# Mutating a minibinder against ZapA

The target is the bacterial cell division protein ZapA.

Target sequence: MSEKELSIKVNIANRIYPMKVKLKEEEGIRKAVNEINERIKQYEQSYAVKDKQDLLAMCALQFATEALSYQGKSLVDDVALQERLKVIEESITDNL

Starting minibinder: SLEEEAKLSPEEREKLSKTLAGQIKDFTASELIVLIDRLLKKKISEEIKKMLRESKKKAVFALIIGGKIHQSFVKGLVEIIIKVVEDQRLRMLQ

Predicted starting complex, target first:
């Protein structure tokens, strides 16, 4: 028997989506749903856009853009992270 | 064969696995993404690069939705790093 799953229903842009999620993932999924719906409200108010497909595309683009830019260089200047990465690299090198 | 000579012994593998798991257990999703990107810059087989890209997608998704990084992700990433070590050892023998 695999990990326990829950059947839940989430409301995104006024449409109900049934889904099965792992018990550990439920809280994160519900938080993501809430964030999406809040951004849709902001777009409706800011841009006078009412088509749900357009609103969801704007959300998807914003989330994707944030994720892609976050992979970037904001952590490169973190000295503590760079030292932790160096220790990992030394563990690799020591086993060559 | 050279491939067998490049592999870590069971003792070496266990020691390195425990060391790596301890080193990365407290990394955030964003820190894991930086680690994976550094591993992707190494000269490694395309097969290993594909594994690293898949791990990166999972970490990016977790970051976007505020999800937790599971222990199984850390264990899986450690196994991929061991494959990186063995691939590098093989390249040195050739």
């Amino acid at each position: 028997m695999s990990e326990k799953e829950l059947s839940i229903k989430v409301n995104i842009a006024n449409r109900i989506y049934p889904m099965k999620v792992k018990l550990k993932e439920e809280e994160g999924i519900r938080k993501a749903v809430n964030e999406i719906n809040e951004r849709i409200k902001q777009y409706e108010q800011s841009y006078a856009v009412k088509d749900k497909q357009d609103l969801l595309a704007m959300c998807a683009l914003q989330f994707a853009t944030e994720a892609l830019s976050y992979q970037g260089k904001s952590l490169v200047d973190d000295v503590a992270l760079q030292e932790r990465l160096k220790v990992i690299e030394e563990s690799i090198t020591d086993n060559l | 064969s050279l491939e067998e000579e490049a592999k870590l012994s069971p003792e070496e593998r266990e020691k390195l696995s425990k060391t790596l798991a301890g080193q990365i257990k407290d990394f955030t999703a964003s820190e894991l993404i930086v680690l994976i990107d550094r591993l992707l810059k190494k000269k490694i087989s395309e097969e290993i690069k594909k594994m690293l890209r898949e791990s990166k997608k999972k970490a990016v998704f977790a970051l976007i939705i505020g999800g937790k990084i599971h222990q199984s992700f850390v264990k899986g990433l450690v196994e991929i790093i061991i494959k990186v070590v063995e691939d590098q050892r093989l390249r040195m023998l050739q």

All structures and binding effects described here were predicted by computer rather than measured.

## Phe73→Tyr

Engineered into the starting design, our initial template, Phe73→Tyr was predicted to preserve binding. The mutation added a hydroxyl to a ring in the binder's fifth helix. Neither version could be placed reliably on ZapA, so there were no contacts to compare, and the template stayed.

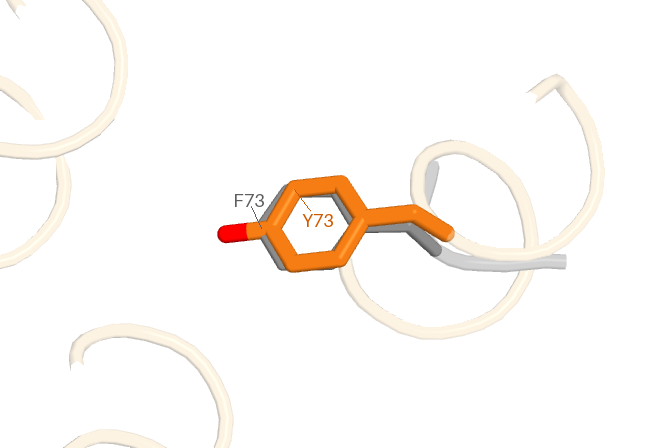
Phe73→Tyr, with the old side chain gray and the new one orange; target residues, blue in these close-ups, are too distant to appear here. In every panel, a dashed line is a polar contact in that particular model; the text goes by what most predictions agree on, which may be fewer bonds.

## Leu35→Tyr

The Leu35→Tyr variant was expected to leave the binder just as able to bind ZapA. The template had no dependable docking position, but this variant's tyrosine, in helix 3, rested against target Leu85 and Ile88. A ring is a reasonable partner for those hydrophobic residues, yet it brought no clear advantage and was not kept.

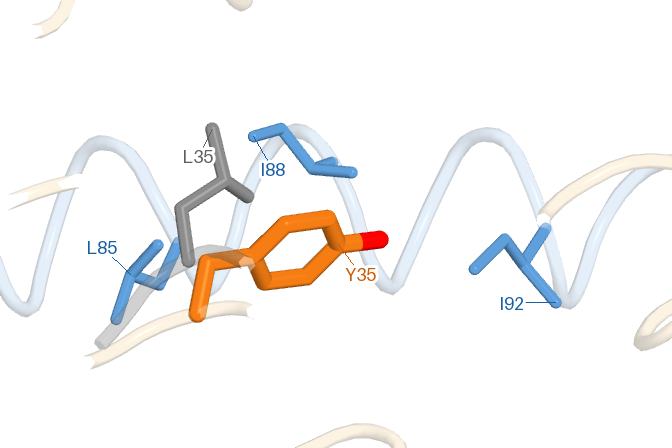
Leu35→Tyr beside target Leu85, Ile88 and Ile92.

## Leu35→Phe

Leu35→Phe, when placed in the template, left predicted binding where it was. This ring lacked tyrosine's hydroxyl, and the binder's placement was uncertain. Neither aromatic had improved on leucine, which stayed.

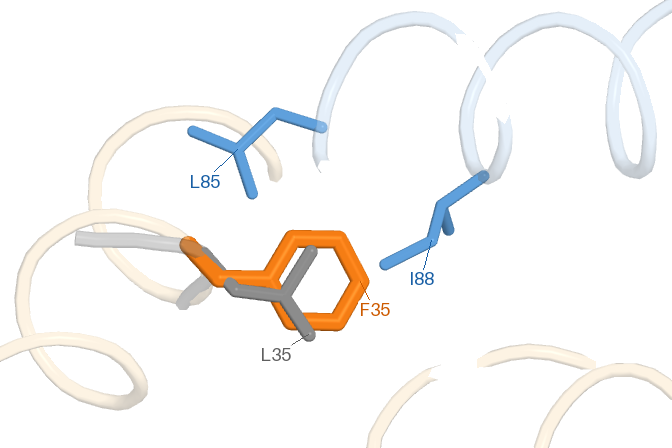
Leu35→Phe with target Leu85 and Ile88.

## Leu16→Gln, Phe27→Val and Arg89→Tyr

For the variant combining Leu16→Gln, Phe27→Val and Arg89→Tyr, the computed result was a loss of binding relative to the template. The mutations made a helix 2 residue polar, shrank a hydrophobic loop residue and removed a charge from helix 5. With no reliable contacts to explain the loss, none could be singled out, and all were dropped.

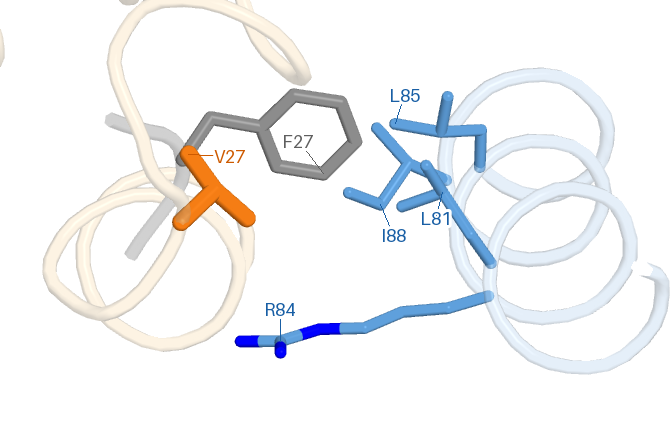
Phe27→Val with target Leu81, Arg84, Leu85 and Ile88.

## Phe27→Leu

The binder with Phe27→Leu was predicted to bind about as avidly as the template. Leucine kept this loop position hydrophobic while giving up the ring. The docking remained unresolved, and phenylalanine was retained.

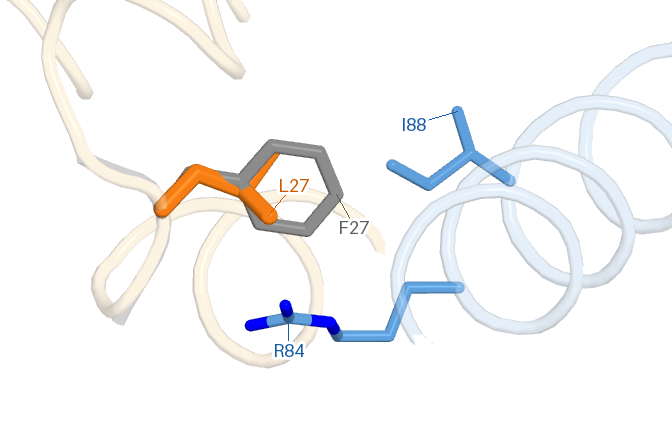
Phe27→Leu near target Arg84 and Ile88, with the old binder overlaid on the new pose.

## Leu16→Gln, Val60→His and His70→Trp

With Leu16→Gln, Val60→His and His70→Trp applied, modelled binding was reduced. Hydrophobic residues in helices 2 and 4 became more polar, and a loop gained a bulky ring. Lost hydrophobic surface may have mattered, but no trustworthy complex was available to check that. The template was unchanged.

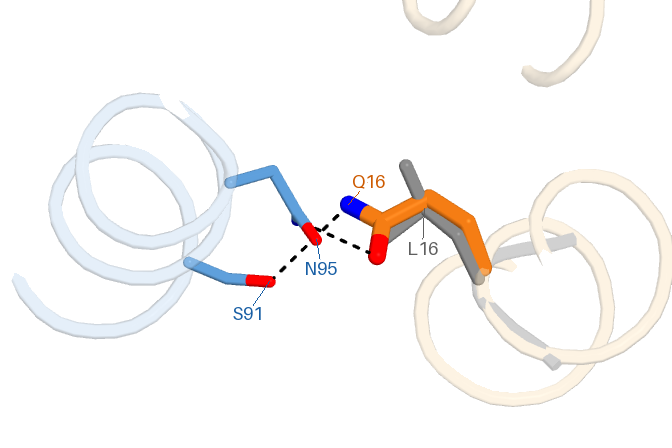
Leu16→Gln near target Ser91 and Asn95, with the old binder superimposed on the new pose.

## Gln23→Thr, Ile81→Gln and Met92→Trp

Built into the template together, Gln23→Thr, Ile81→Gln and Met92→Trp loosened predicted binding and were discarded. Threonine, placed in helix 2, generally suits helices less well than glutamine, while the other mutations added polarity and bulk to helix 5. The binding geometry was too uncertain to reveal a cause.

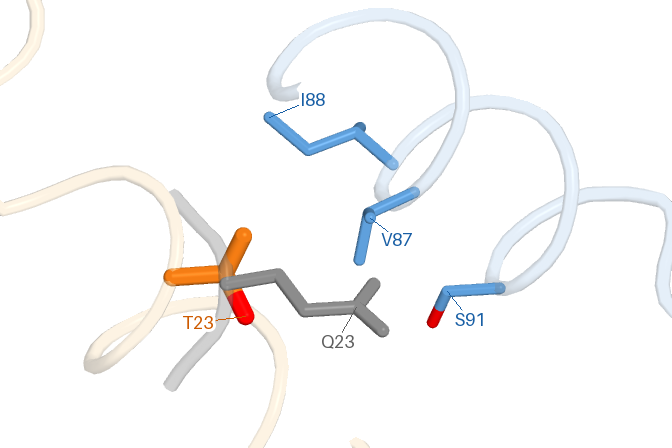
Gln23→Thr with target Val87, Ile88 and Ser91.

## Gln23→Glu and Asp37→Gln

The variant with Gln23→Glu and Asp37→Gln was expected to be about as able to bind as the template. In effect, it moved a negative charge from helix 3 to helix 2. No clear docking position emerged, and neither mutation was carried forward.

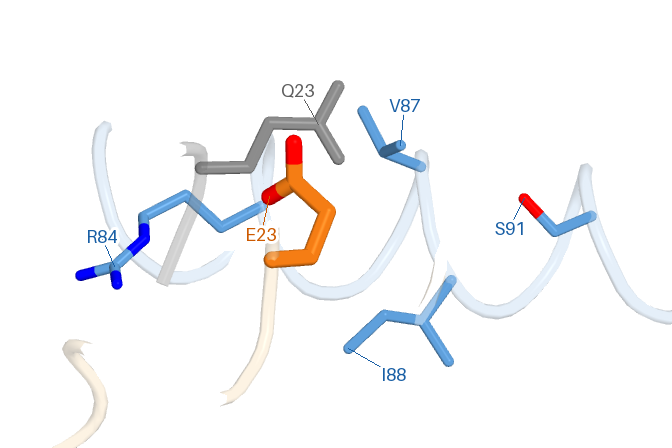
Gln23→Glu with target Arg84, Val87, Ile88 and Ser91.

## Leu35→Lys

Placing Leu35→Lys in the template shifted computed binding unfavorably, so leucine stayed. This variant gave no dependable contacts, but tyrosine at the same position had lain against target Leu85 and Ile88. A charge may be costly beside that greasy patch, which would fit the tolerance of both uncharged rings.

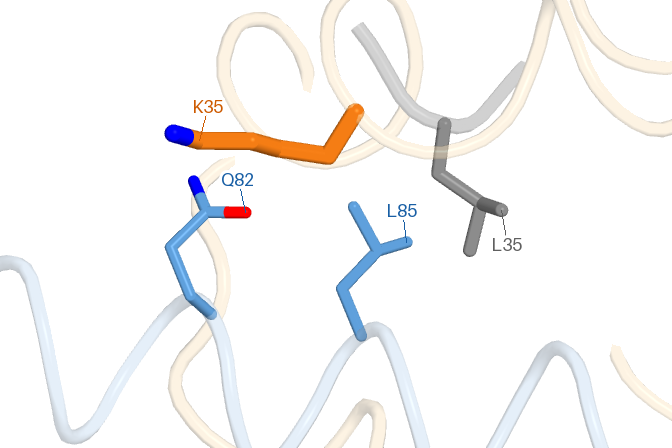
Leu35→Lys near target Gln82 and Leu85, with the old binder overlaid on the new pose.

## Ala21→Phe, Leu63→Tyr and Ile65→Lys

For Ala21→Phe, Leu63→Tyr and Ile65→Lys together, the predicted result was a gain in binding over the template. The binder now took a defined position, with Tyr63 in helix 4 lying against target Leu61. Neither Phe21 in helix 2 nor Lys65 in helix 4 touched ZapA consistently.

The tyrosine ring offered a plausible hydrophobic contact, but it was never tested alone, so the credit belonged to the set. This variant became the template.

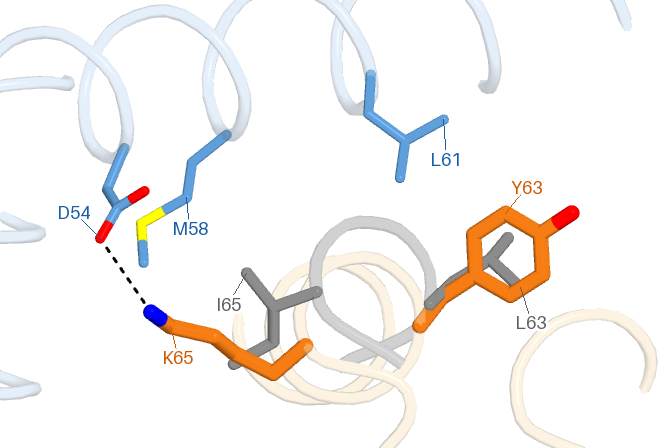
Leu63→Tyr and Ile65→Lys near target Asp54, Met58 and Leu61, with the old binder superimposed on the new pose.

## Val60→Ile

The binder with Val60→Ile was predicted to bind far more avidly than the template. Valine, in helix 4, had touched target Leu61, whereas isoleucine settled against Met58 and Gln62. Binder helix 3 gained contacts too: Ser30 and Ile33 met target Leu75, and Val34 met target Ser74.

Isoleucine is only one methylene larger than valine. That small addition may have improved the hydrophobic fit enough to seat the neighboring helix as well. The mutation joined the template.

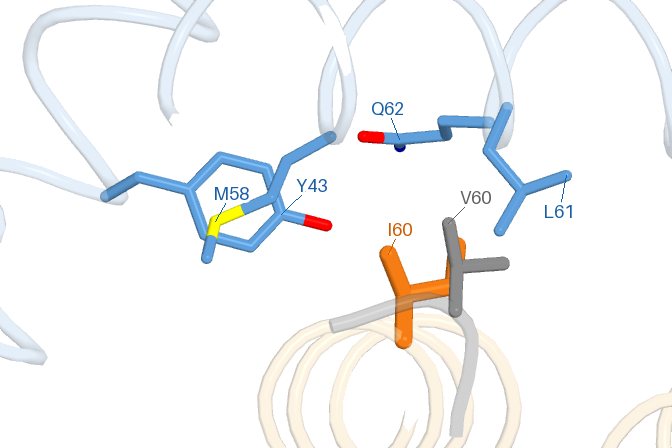
Val60→Ile with target Tyr43, Met58, Leu61 and Gln62.

## Leu35→Gln

With Leu35→Gln applied, modelled binding was maintained. Glutamine leaned on target Leu85 and Ile88 as leucine had, although binder Val34 lost touch with target Leu81 and binder Arg38 lost its hydrogen bond to target Gln82. Position 35 thus seemed to accept polarity without charge, though lysine had been tried in an earlier template. Leucine was retained.

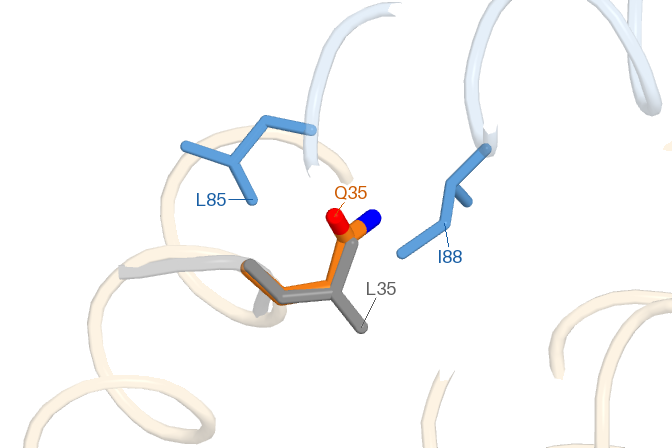
Leu35→Gln with target Leu85 and Ile88.

## Glu31→Leu, Lys56→Glu and Met92→Pro

Engineered into the template, Glu31→Leu, Lys56→Glu and Met92→Pro greatly loosened predicted binding. Before the change, Glu31 in helix 3 had touched target Leu81 and formed a salt bridge with Arg84. Lys56 in helix 4 had hydrogen-bonded to target Thr65, and Met92 in helix 5 had rested on target Leu96. Afterward, the binder could no longer be docked with any certainty.

Each mutation was a plausible culprit: leucine cannot form a salt bridge, glutamate reverses lysine's charge, and proline disrupts helices. None was kept.

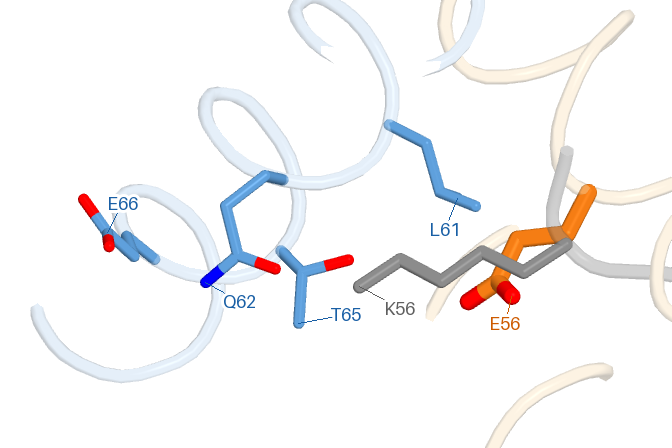
Lys56→Glu with target Leu61, Gln62, Thr65 and Glu66.

## Lys41→Arg

The Lys41→Arg variant was expected to leave the binder equally able to bind. Lysine, in helix 3, had sat against target Ser69 and hydrogen-bonded to its backbone, while arginine only grazed Ser69 and Gly72. That bond was apparently dispensable, at least with the positive charge preserved. The template kept lysine.

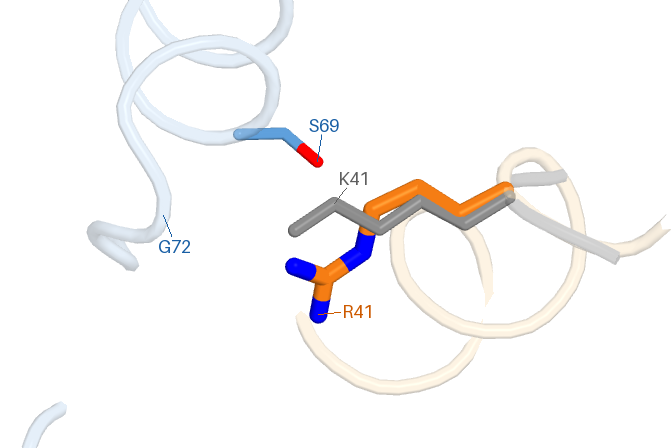
Lys41→Arg with target Ser69 and Gly72.

## Ser30→Gly, Arg38→Met and Lys65→Asp

Ser30→Gly, Arg38→Met and Lys65→Asp, when placed in the template, shifted computed binding sharply for the worse. In helix 3, Gly30 merely brushed target Leu75, where serine had nestled. Met38 kept arginine's contact with target Leu85 but lost the hydrogen bond to Gln82. In the current template, Lys65 formed a salt bridge with target Asp54 and lay against Met58, whereas aspartate made no lasting contact. Binder Ile33 also lost target Thr65 and Leu75, and binder Val34 lost target Ser74.

Repulsion from target Asp54, a helix loosened by glycine and the missing hydrogen bond could all have contributed. The set was discarded.

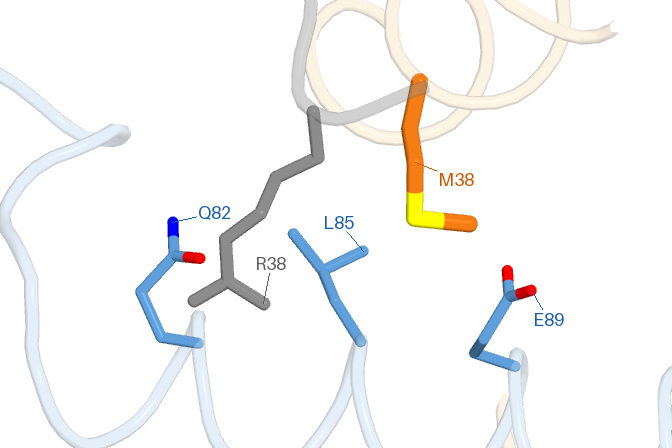
Arg38→Met with target Gln82, Leu85 and Glu89.

## Ala62→Leu and Gln88→Leu

For the variant pairing Ala62→Leu with Gln88→Leu, predicted binding showed a gain over the template. Position 62, in helix 4, had no consistent target contact before or after, while position 88, in helix 5, touched target Leu96 in both designs.

The contacts alone did not explain the gain. Leu88 may have been a better hydrophobic partner for target Leu96, or Leu62 may have steadied the binder's own fold. Both entered the template.

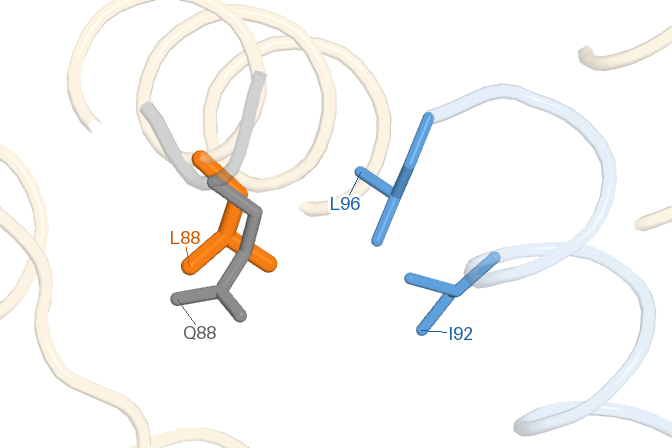
Gln88→Leu with target Ile92 and Leu96.

## Lys42→Phe

The binder with Lys42→Phe was expected to bind as avidly as the template. This loop residue traded a salt bridge with target Glu89 for hydrophobic contact with Ile92. Meanwhile, binder Arg38 formed its own salt bridge with target Glu89, perhaps offsetting the loss. The mutation was not adopted.

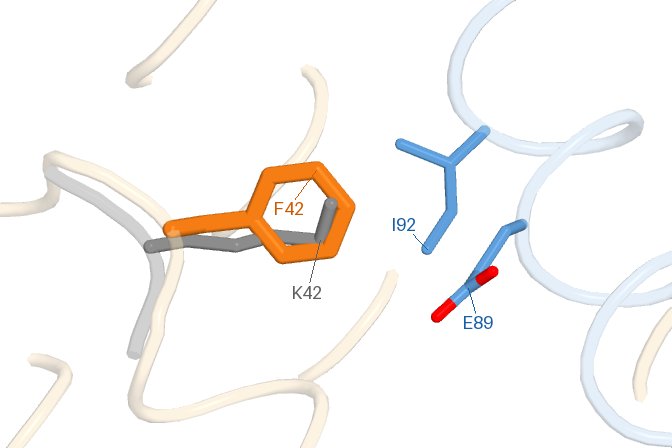
Lys42→Phe with target Glu89 and Ile92.

## The resulting design

The best design carried Ala21→Phe, Val60→Ile, Ala62→Leu, Leu63→Tyr, Ile65→Lys and Gln88→Leu. It had a confidently modelled interface and was predicted to bind far better than the starting minibinder.

Final sequence: SLEEEAKLSPEEREKLSKTLFGQIKDFTASELIVLIDRLLKKKISEEIKKMLRESKKKAIFLYIKGGKIHQSFVKGLVEIIIKVVEDLRLRMLQ

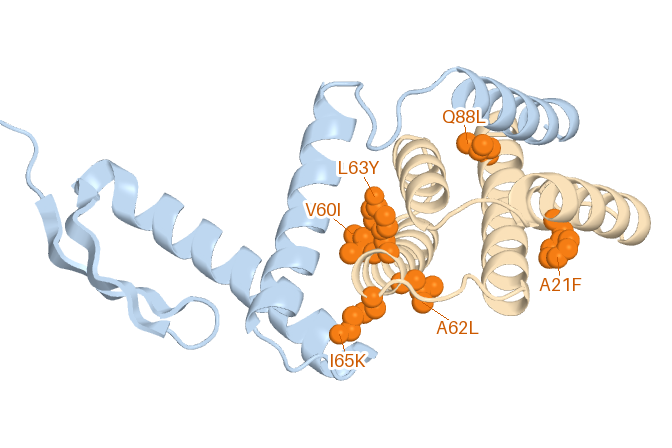
The final complex, with ZapA pale blue, the binder pale orange and side chains that differ from the start as orange spheres.

## What ZapA wants from a binder

The predictions favored a hydrophobic face on binder helix 4 against target Met58 and Leu61, formed by Ile60, Phe61, Tyr63 and Ile64. Isoleucine at 60 had the clearest support, since it gave a large predicted gain as a single mutation. Along the target's C-terminal stretch, binder Ile33 and Val34 covered Leu75, binder Phe27 and Leu35 met Leu85 and Ile88, and binder Leu88 and Met92 reached Leu96.

Around these patches, the favored design paired binder Glu31 with target Arg84 and binder Lys65 with target Asp54. Its Lys56 and Arg38 hydrogen-bonded to target Thr65 and Gln82, respectively. These residues were only mutated in groups, so their individual worth remained an inference.

Other binder positions were more forgiving: 35 accepted aromatics or glutamine, 41 accepted arginine, and 42 accepted phenylalanine. The predictions argued against lysine at 35, and most strongly against combinations that stripped away complementary charges while putting glycine or proline into an interface helix.